# Reshaping a nanobody around a target arginine

An arginine in a helical stretch, next to a leucine and an isoleucine, marked the site on this target, a cyclic nucleotide-binding domain-containing protein from Bacteroidota. Arginine offers a binder both a charged tip to pair with and a long stem to pack against.

Target sequence: MIFQFKERFPELNPYWDKYLEFQKRMEVPAKTVLLEEGKTSQNYIYIEKGCVRLYFNNNGQDKNVQFFFEHEGLTSIDSFINDVPSAFTIETIEPSVVYMLPKKYVMQLMDELIHIHDFSKTLIQMSAQRQTHYMNEFLSFIRDTPEMRYQKLLSERPHIILRVPQNYIASYLGITTVHLSRIKTKIASGKAHF

Starting nanobody (VHH): QVQLVESGGGVVQPGRSLRLSCAASGFSISDYAMGWYRQAPGKQRELVASITPEGDPLNYADSVKGRFTISRDNSKNTMYLQMNSLKPEDTAVYYCATTVSSRRGVTLYWGQGTQVTVSS

Backbone model:
Amino acid sequence: MIFQFKERFPELNPYWDKYLEFQKRMEVPAKTVLLEEGKTSQNYIYIEKGCVRLYFNNNGQDKNVQFFFEHEGLTSIDSFINDVPSAFTIETIEPSVVYMLPKKYVMQLMDELIHIHDFSKTLIQMSAQRQTHYMNEFLSFIRDTPEMRYQKLLSERPHIILRVPQNYIASYLGITTVHLSRIKTKIASGKAHF
Amino acid sequence: QVQLVESGGGVVQPGRSLRLSCAASGFSISDYAMGWYRQAPGKQRELVASITPEGDPLNYADSVKGRFTISRDNSKNTMYLQMNSLKPEDTAVYYCATTVSSRRGVTLYWGQGTQVTVSS
Repeated sequence: MIFQFKERFPELNPYWDKYLEFQKRMEVPAKTVLLEEGKTSQNYIYIEKGCVRLYFNNNGQDKNVQFFFEHEGLTSIDSFINDVPSAFTIETIEPSVVYMLPKKYVMQLMDELIHIHDFSKTLIQMSAQRQTHYMNEFLSFIRDTPEMRYQKLLSERPHIILRVPQNYIASYLGITTVHLSRIKTKIASGKAHF
Repeated sequence: QVQLVESGGGVVQPGRSLRLSCAASGFSISDYAMGWYRQAPGKQRELVASITPEGDPLNYADSVKGRFTISRDNSKNTMYLQMNSLKPEDTAVYYCATTVSSRRGVTLYWGQGTQVTVSS
């Protein structure tokens, strides 16, 4: 959070610098759980290096919702704001360096900055962009075939195809690894449906 | 200036081997996952192989498993693709790619590509 906003609002450095010392830097291996489903989220997570997944367990199967990479921040927002059990697990996919900012300091920082017009306008814009992103993902599940969704990843977000294990990609697309393999074979032969 | 340069492509007969190299300059590859993509004429670009910063192979296309091996030498700032038992279907332009991270997000940085042609 701090690093993401500090570059955007350097004029607010006195506010950012006040909380830098309260961040906890962690170097962790792959498959490290940063927030377990069912626990209450107590931290905002910033990724300096590595990759994390957001997933939930559905009948014994992990279902990947989103992948996050360097310079991105995340939390389980409903759990973080409303003090409810998280619907999601946040876990590293590869060796990662993350910064954890306790919820207490996030809330204090928001209370100090909410009256600043440009900061509040940017928060509203970022929230609207996030809502639009999830709307488009939802529409894609209704409108698009799994083949089209994979082709969009390949053309628009190829770093996911490069860095994320195939079984996690299959889960993210809502298909089996066998189905993903068939899609990739069909696309490589030039017989893909759009 | 960040640059990726592929080499080692050429024309070979089926069943032969080639080794592709991707030499990086302007940055150290040691921090980045990397991969090889290929694009045959009239077809979409596909991932061939990818590798972690630590040198562990991560993903292979099903069509190349057991025949191709990705590797890296971080001390030489170079990634490799050993291509054995080449088939006409492997004919493509091969591109090396690295992840690039900025405050604007993560994307791939691409080399210019090297042609591999497998024919009699």

Numbering runs sequentially along each chain, without an antibody scheme. All structures and outcomes were computed, not measured, with each effect inferred by comparing modelled interfaces.

At the start, that arginine, target Arg163, lay against binder Ala33 in CDR1, Leu58 in CDR2 and Thr99 in CDR3. Each round mutated the best design so far, the incumbent.

## Round 1: A33F

Binder Ala33 touched only target Arg163. With A33F introduced, predicted affinity rose, and the variant became the incumbent. Phe33 kept that contact and also reached target Glu94, so the larger side chain probably covered surface that alanine left open.

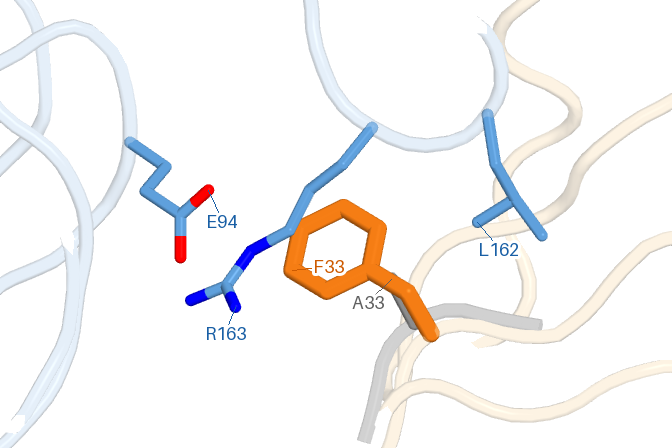
A33F beside target Glu94, Leu162 and Arg163, with the old side chain gray, the new one orange and target residues blue. Throughout, dashed lines are the polar contacts of just the one model drawn; a bond that most other predictions lack is treated as absent in the text.

## Round 2: F33L+S50T

Binder Phe33 rested on target Glu94 and Arg163, while Ser50 in CDR2 touched target Leu162 and hydrogen-bonded to its backbone. Of the two designs, the incumbent was predicted to bind far better. The variant could not be placed reliably on the target, leaving no contacts to show which mutation was responsible.

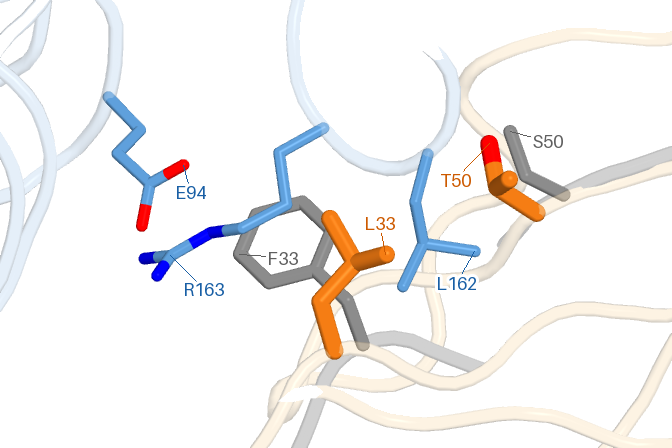
F33L+S50T with target Glu94, Leu162 and Arg163.

## Round 3: Y32K+P53S

Neither Tyr32 in CDR1 nor Pro53 in CDR2 touched the target consistently. The computed verdict on Y32K+P53S was a gain, and both mutations were carried forward. The new residues made no lasting contact either, while binder Leu47 and Asn59 lost their contacts with target Leu162. The contacts did not explain the improvement.

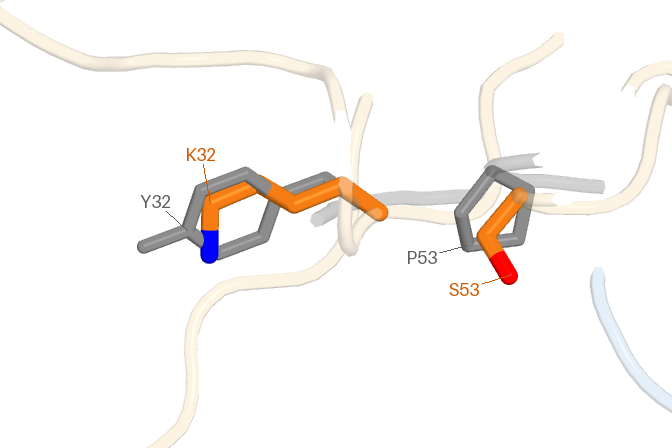
Y32K+P53S, with no target residue near enough to draw.

## Round 4: F33E+A97F

Binder Phe33 lay against target Glu94 and Arg163, and Ala97 in CDR3 grazed target Leu162. F33E+A97F was predicted to make a much looser binder and was dropped. Glu33 formed a salt bridge with target Arg163 but sat near the similarly charged Glu94. Phe97 reached target Pro158, His159 and Leu162, while binder Leu108 lost its hold on Leu162. Charge repulsion, crowding by the new ring, or both may have outweighed the added contacts.

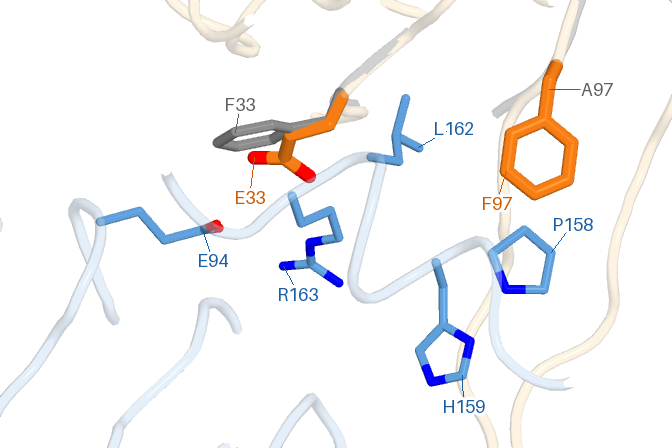
F33E+A97F with target Glu94, Pro158, His159, Leu162 and Arg163.

## Round 5: L58D+T99V

Binder Leu58 covered target Arg163 and Pro165, and binder Thr99 also met Arg163. With L58D+T99V introduced, modelled affinity fell sharply, and the incumbent stayed. Asp58 made no stable contact, and Val99 only brushed target Leu162 and Arg163. Lost packing around the arginine was a plausible cause, though either mutation could have contributed.

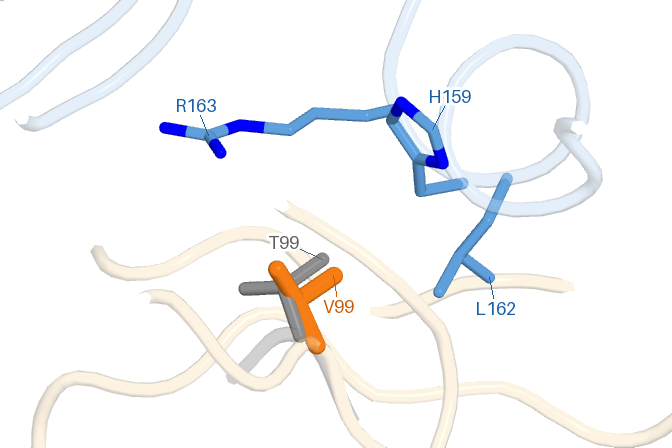
T99V with target His159, Leu162 and Arg163.

## Round 6: L58V

This mutation shortened binder Leu58, which spanned target Arg163 and Pro165. Between incumbent and variant, the prediction strongly favored the incumbent. Val58 still touched target Pro165 but no longer reached Arg163. Both side chains are hydrophobic, so leucine's extra reach probably mattered.

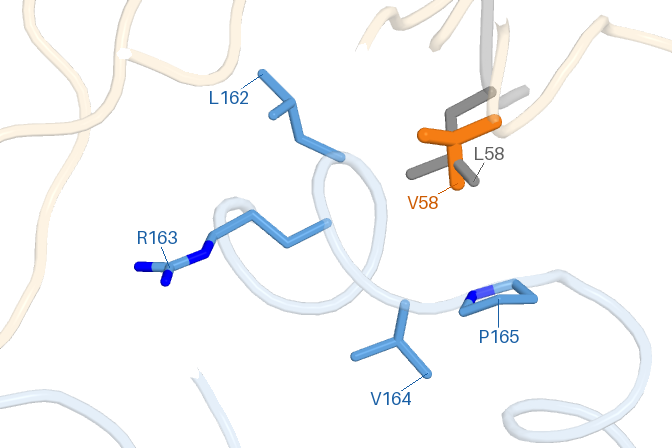
L58V with target Leu162, Arg163, Val164 and Pro165.

## Round 7: L58E+R103N

Binder Leu58 sat on target Arg163 and Pro165, while Arg103 in CDR3 formed a salt bridge with target Glu7. The predicted verdict was a large loss, and neither mutation was kept. Glu58 merely skimmed target Pro165, and Asn103 held target Glu7 by a hydrogen bond instead of a charge pair. Both changes may have cost something, and the poor packing at position 58 echoed the previous round.

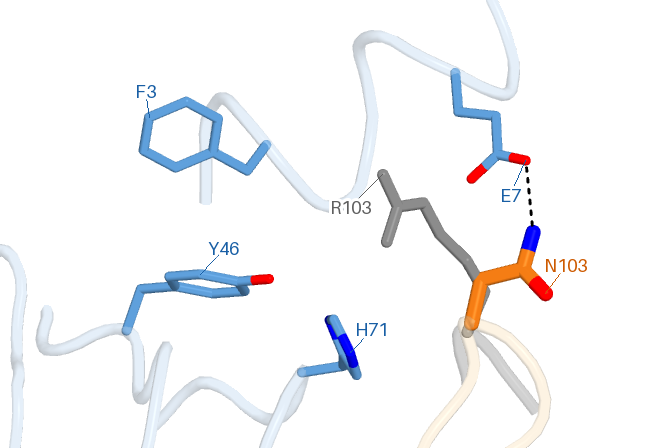
R103N with target Phe3, Glu7, Tyr46 and His71.

## Round 8: T99Y+S101G

In CDR3, Thr99 leaned on target Arg163 and Ser101 hydrogen-bonded to target Glu70. T99Y+S101G was expected to bind far more loosely than the incumbent and was set aside. Tyr99 still met the arginine, but Gly101 lost target Glu70 and only grazed His71. Removing the serine hydroxyl, loosening the loop with glycine or adding tyrosine's bulk could each have hurt.

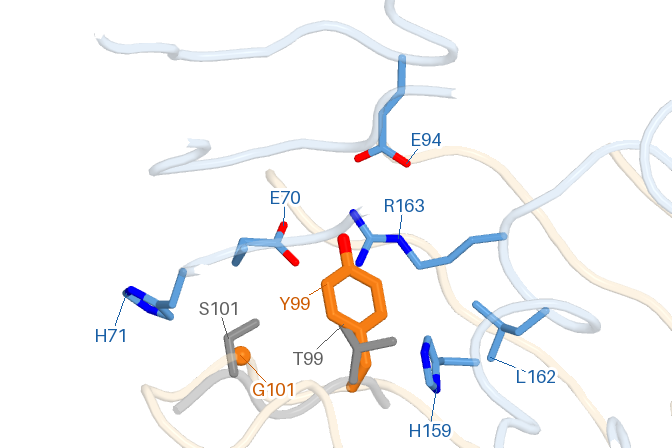
T99Y+S101G with target Glu70, His71, Glu94, His159, Leu162 and Arg163.

## Round 9: S50I+R103N

Binder Ser50 had hydrogen-bonded to the backbone of target Leu162, and binder Arg103 paired with target Glu7. With S50I+R103N in place, predicted affinity dropped steeply, so the incumbent remained. No dependable binding pose emerged. Both variants with a branched side chain at position 50 ended this way, hinting at limited room, but each carried a second mutation.

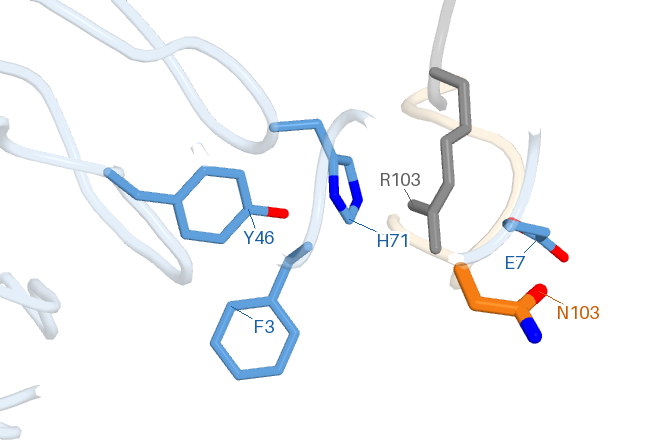
R103N, overlaid on the earlier design's pose, with target Phe3, Glu7, Tyr46 and His71.

## Round 10: M34Y

Met34 in CDR1 made only marginal contact with target Leu162. Of the incumbent and the M34Y variant, the better predicted binder was the incumbent. Tyr34 was equally peripheral, so the contacts gave no explanation. This position usually faces the nanobody core, where tyrosine may have fitted poorly.

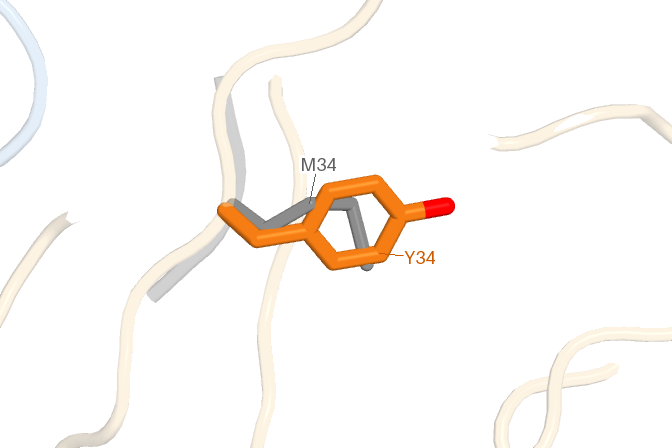
M34Y, with no target residue close enough to show.

## Round 11: T99E

Binder Thr99 rested against target Arg163. The modelled verdict on T99E was a loss, and threonine stayed. Glu99 gained a salt bridge to the arginine, but binder Leu58 left target Pro165 and binder Ser101 lost its hydrogen bond to target Glu70. The new charge pair apparently did not repay the disturbance around it.

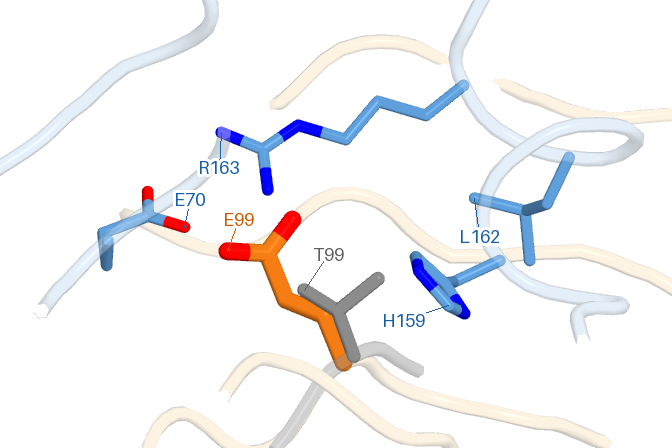
T99E with target Glu70, His159, Leu162 and Arg163.

## Round 12: D31Q+R103K

In the incumbent, Asp31 in CDR1 lightly touched target Lys49, and binder Arg103 both packed and paired with target Glu7. D31Q+R103K was predicted to loosen binding and was not kept. Gln31 remained marginal, while Lys103 had no consistent target contact. Positive charge alone may not have replaced arginine's reach and broad tip, although the effect of D31Q could not be separated.

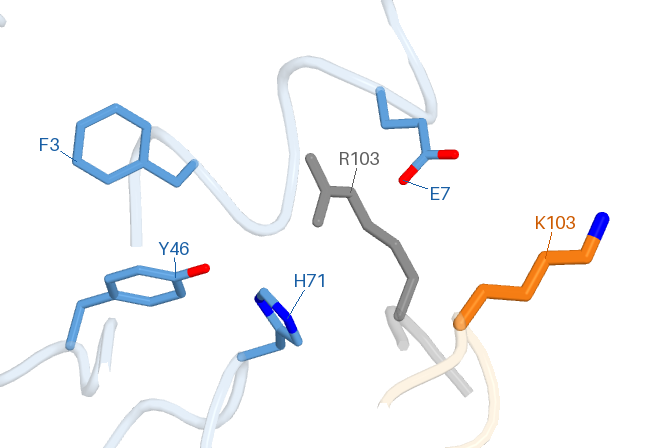
R103K with target Phe3, Glu7, Tyr46 and His71.

## Round 13: D31W+A97E

Binder Asp31 and Ala97 just brushed target Lys49 and Leu162, respectively. With D31W+A97E introduced, computed affinity fell a long way, leaving the incumbent in place. The variant's placement was too uncertain to interpret. A charge beside the target's hydrophobic Leu162 could have been costly, as could the bulky tryptophan.

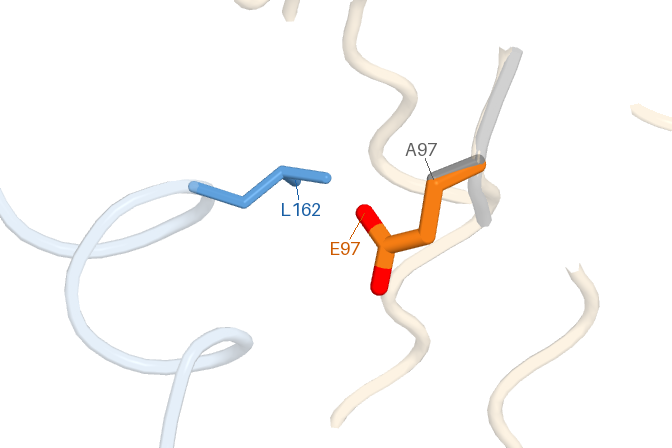
A97E, overlaid on the earlier design's pose, with target Leu162.

## Round 14: S101N+L108D

In CDR3, Ser101 hydrogen-bonded to target Glu70, and Leu108 lay across target Pro158, His159 and Leu162. Of the two designs, the incumbent was by far the better predicted binder. Asn101 still touched target Glu70 and made a backbone hydrogen bond to His71, but Asp108 scarcely met the target. Replacing leucine with a charge on a largely nonpolar patch probably hurt, perhaps alongside the loss of serine's bond.

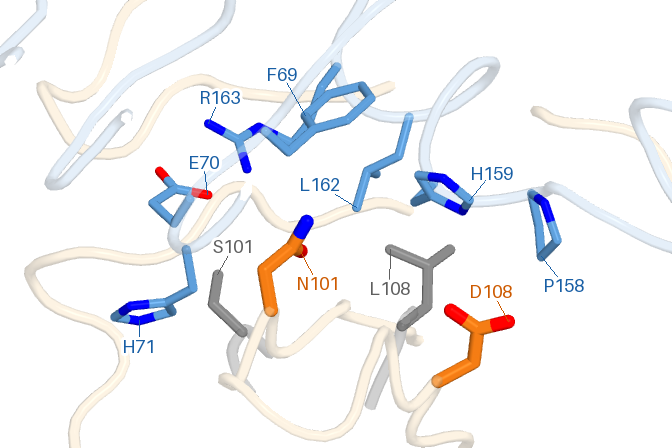
S101N+L108D with target Phe69, Glu70, His71, Pro158, His159, Leu162 and Arg163.

## Round 15: F33V+T107S

Binder Phe33 contacted target Glu94 and Arg163, while Thr107 in CDR3 grazed target His159. F33V+T107S was predicted to make a tighter binder and became the incumbent. Val33 kept both contacts and added target Leu162, whereas Ser107 made no steady contact. Binder Lys43, Glu54 and Thr99 gained contacts as Tyr37 and Gln44 lost some. The compact valine may have let the nanobody settle differently, but neither mutation was tested alone.

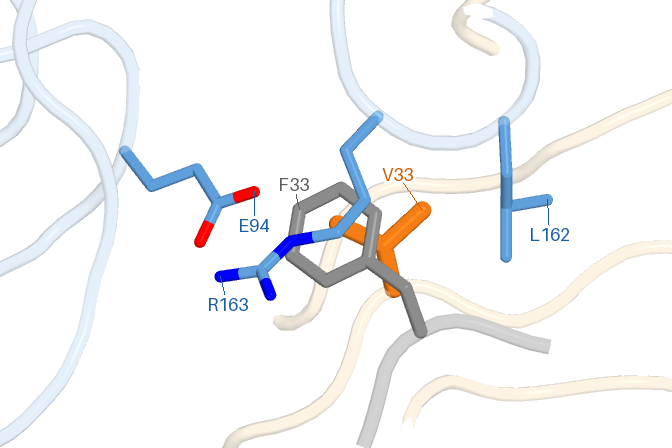
F33V with target Glu94, Leu162 and Arg163.

## What this target wants from a binder

The round 15 variant was the best overall and was predicted to bind far better than the start, from which it differed by Y32K+A33V+P53S+T107S.

Final sequence: QVQLVESGGGVVQPGRSLRLSCAASGFSISDKVMGWYRQAPGKQRELVASITSEGDPLNYADSVKGRFTISRDNSKNTMYLQMNSLKPEDTAVYYCATTVSSRRGVSLYWGQGTQVTVSS

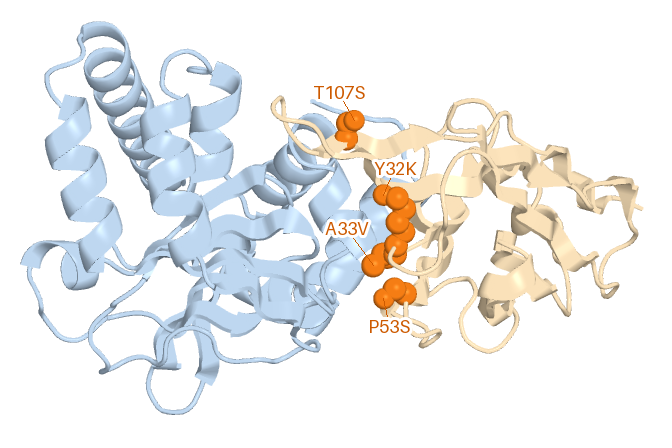
The final complex, with the target pale blue, the binder pale orange and side chains that differ from the start as orange spheres.

The predictions favored surrounding target Arg163 with uncharged binder side chains: valine or phenylalanine at 33, leucine at 58 to span Arg163 and Pro165, and threonine at 99. Hydrophobic packing continued through binder Val106 on target Phe69 and His159, binder Leu108 on target Pro158 and Leu162, and framework Leu47 on target Ile161.

Polar contacts completed the favored interface. Binder Arg103 and Asp31 formed salt bridges with target Glu7 and Lys49, respectively. Hydrogen bonds joined binder Ser101 to target Glu70, binder Asp62 to target Ser181, and binder Asn59 to the target backbone at Val164 and Gln166.

The predictions argued against shortening binder Leu58, placing tyrosine at 34, or pairing the target arginine with glutamate at 99. With less certainty, because those mutations came in pairs, they also disfavored acids at binder positions 33, 58, 97 and 108, and replacing Ser50, Ser101 or Arg103.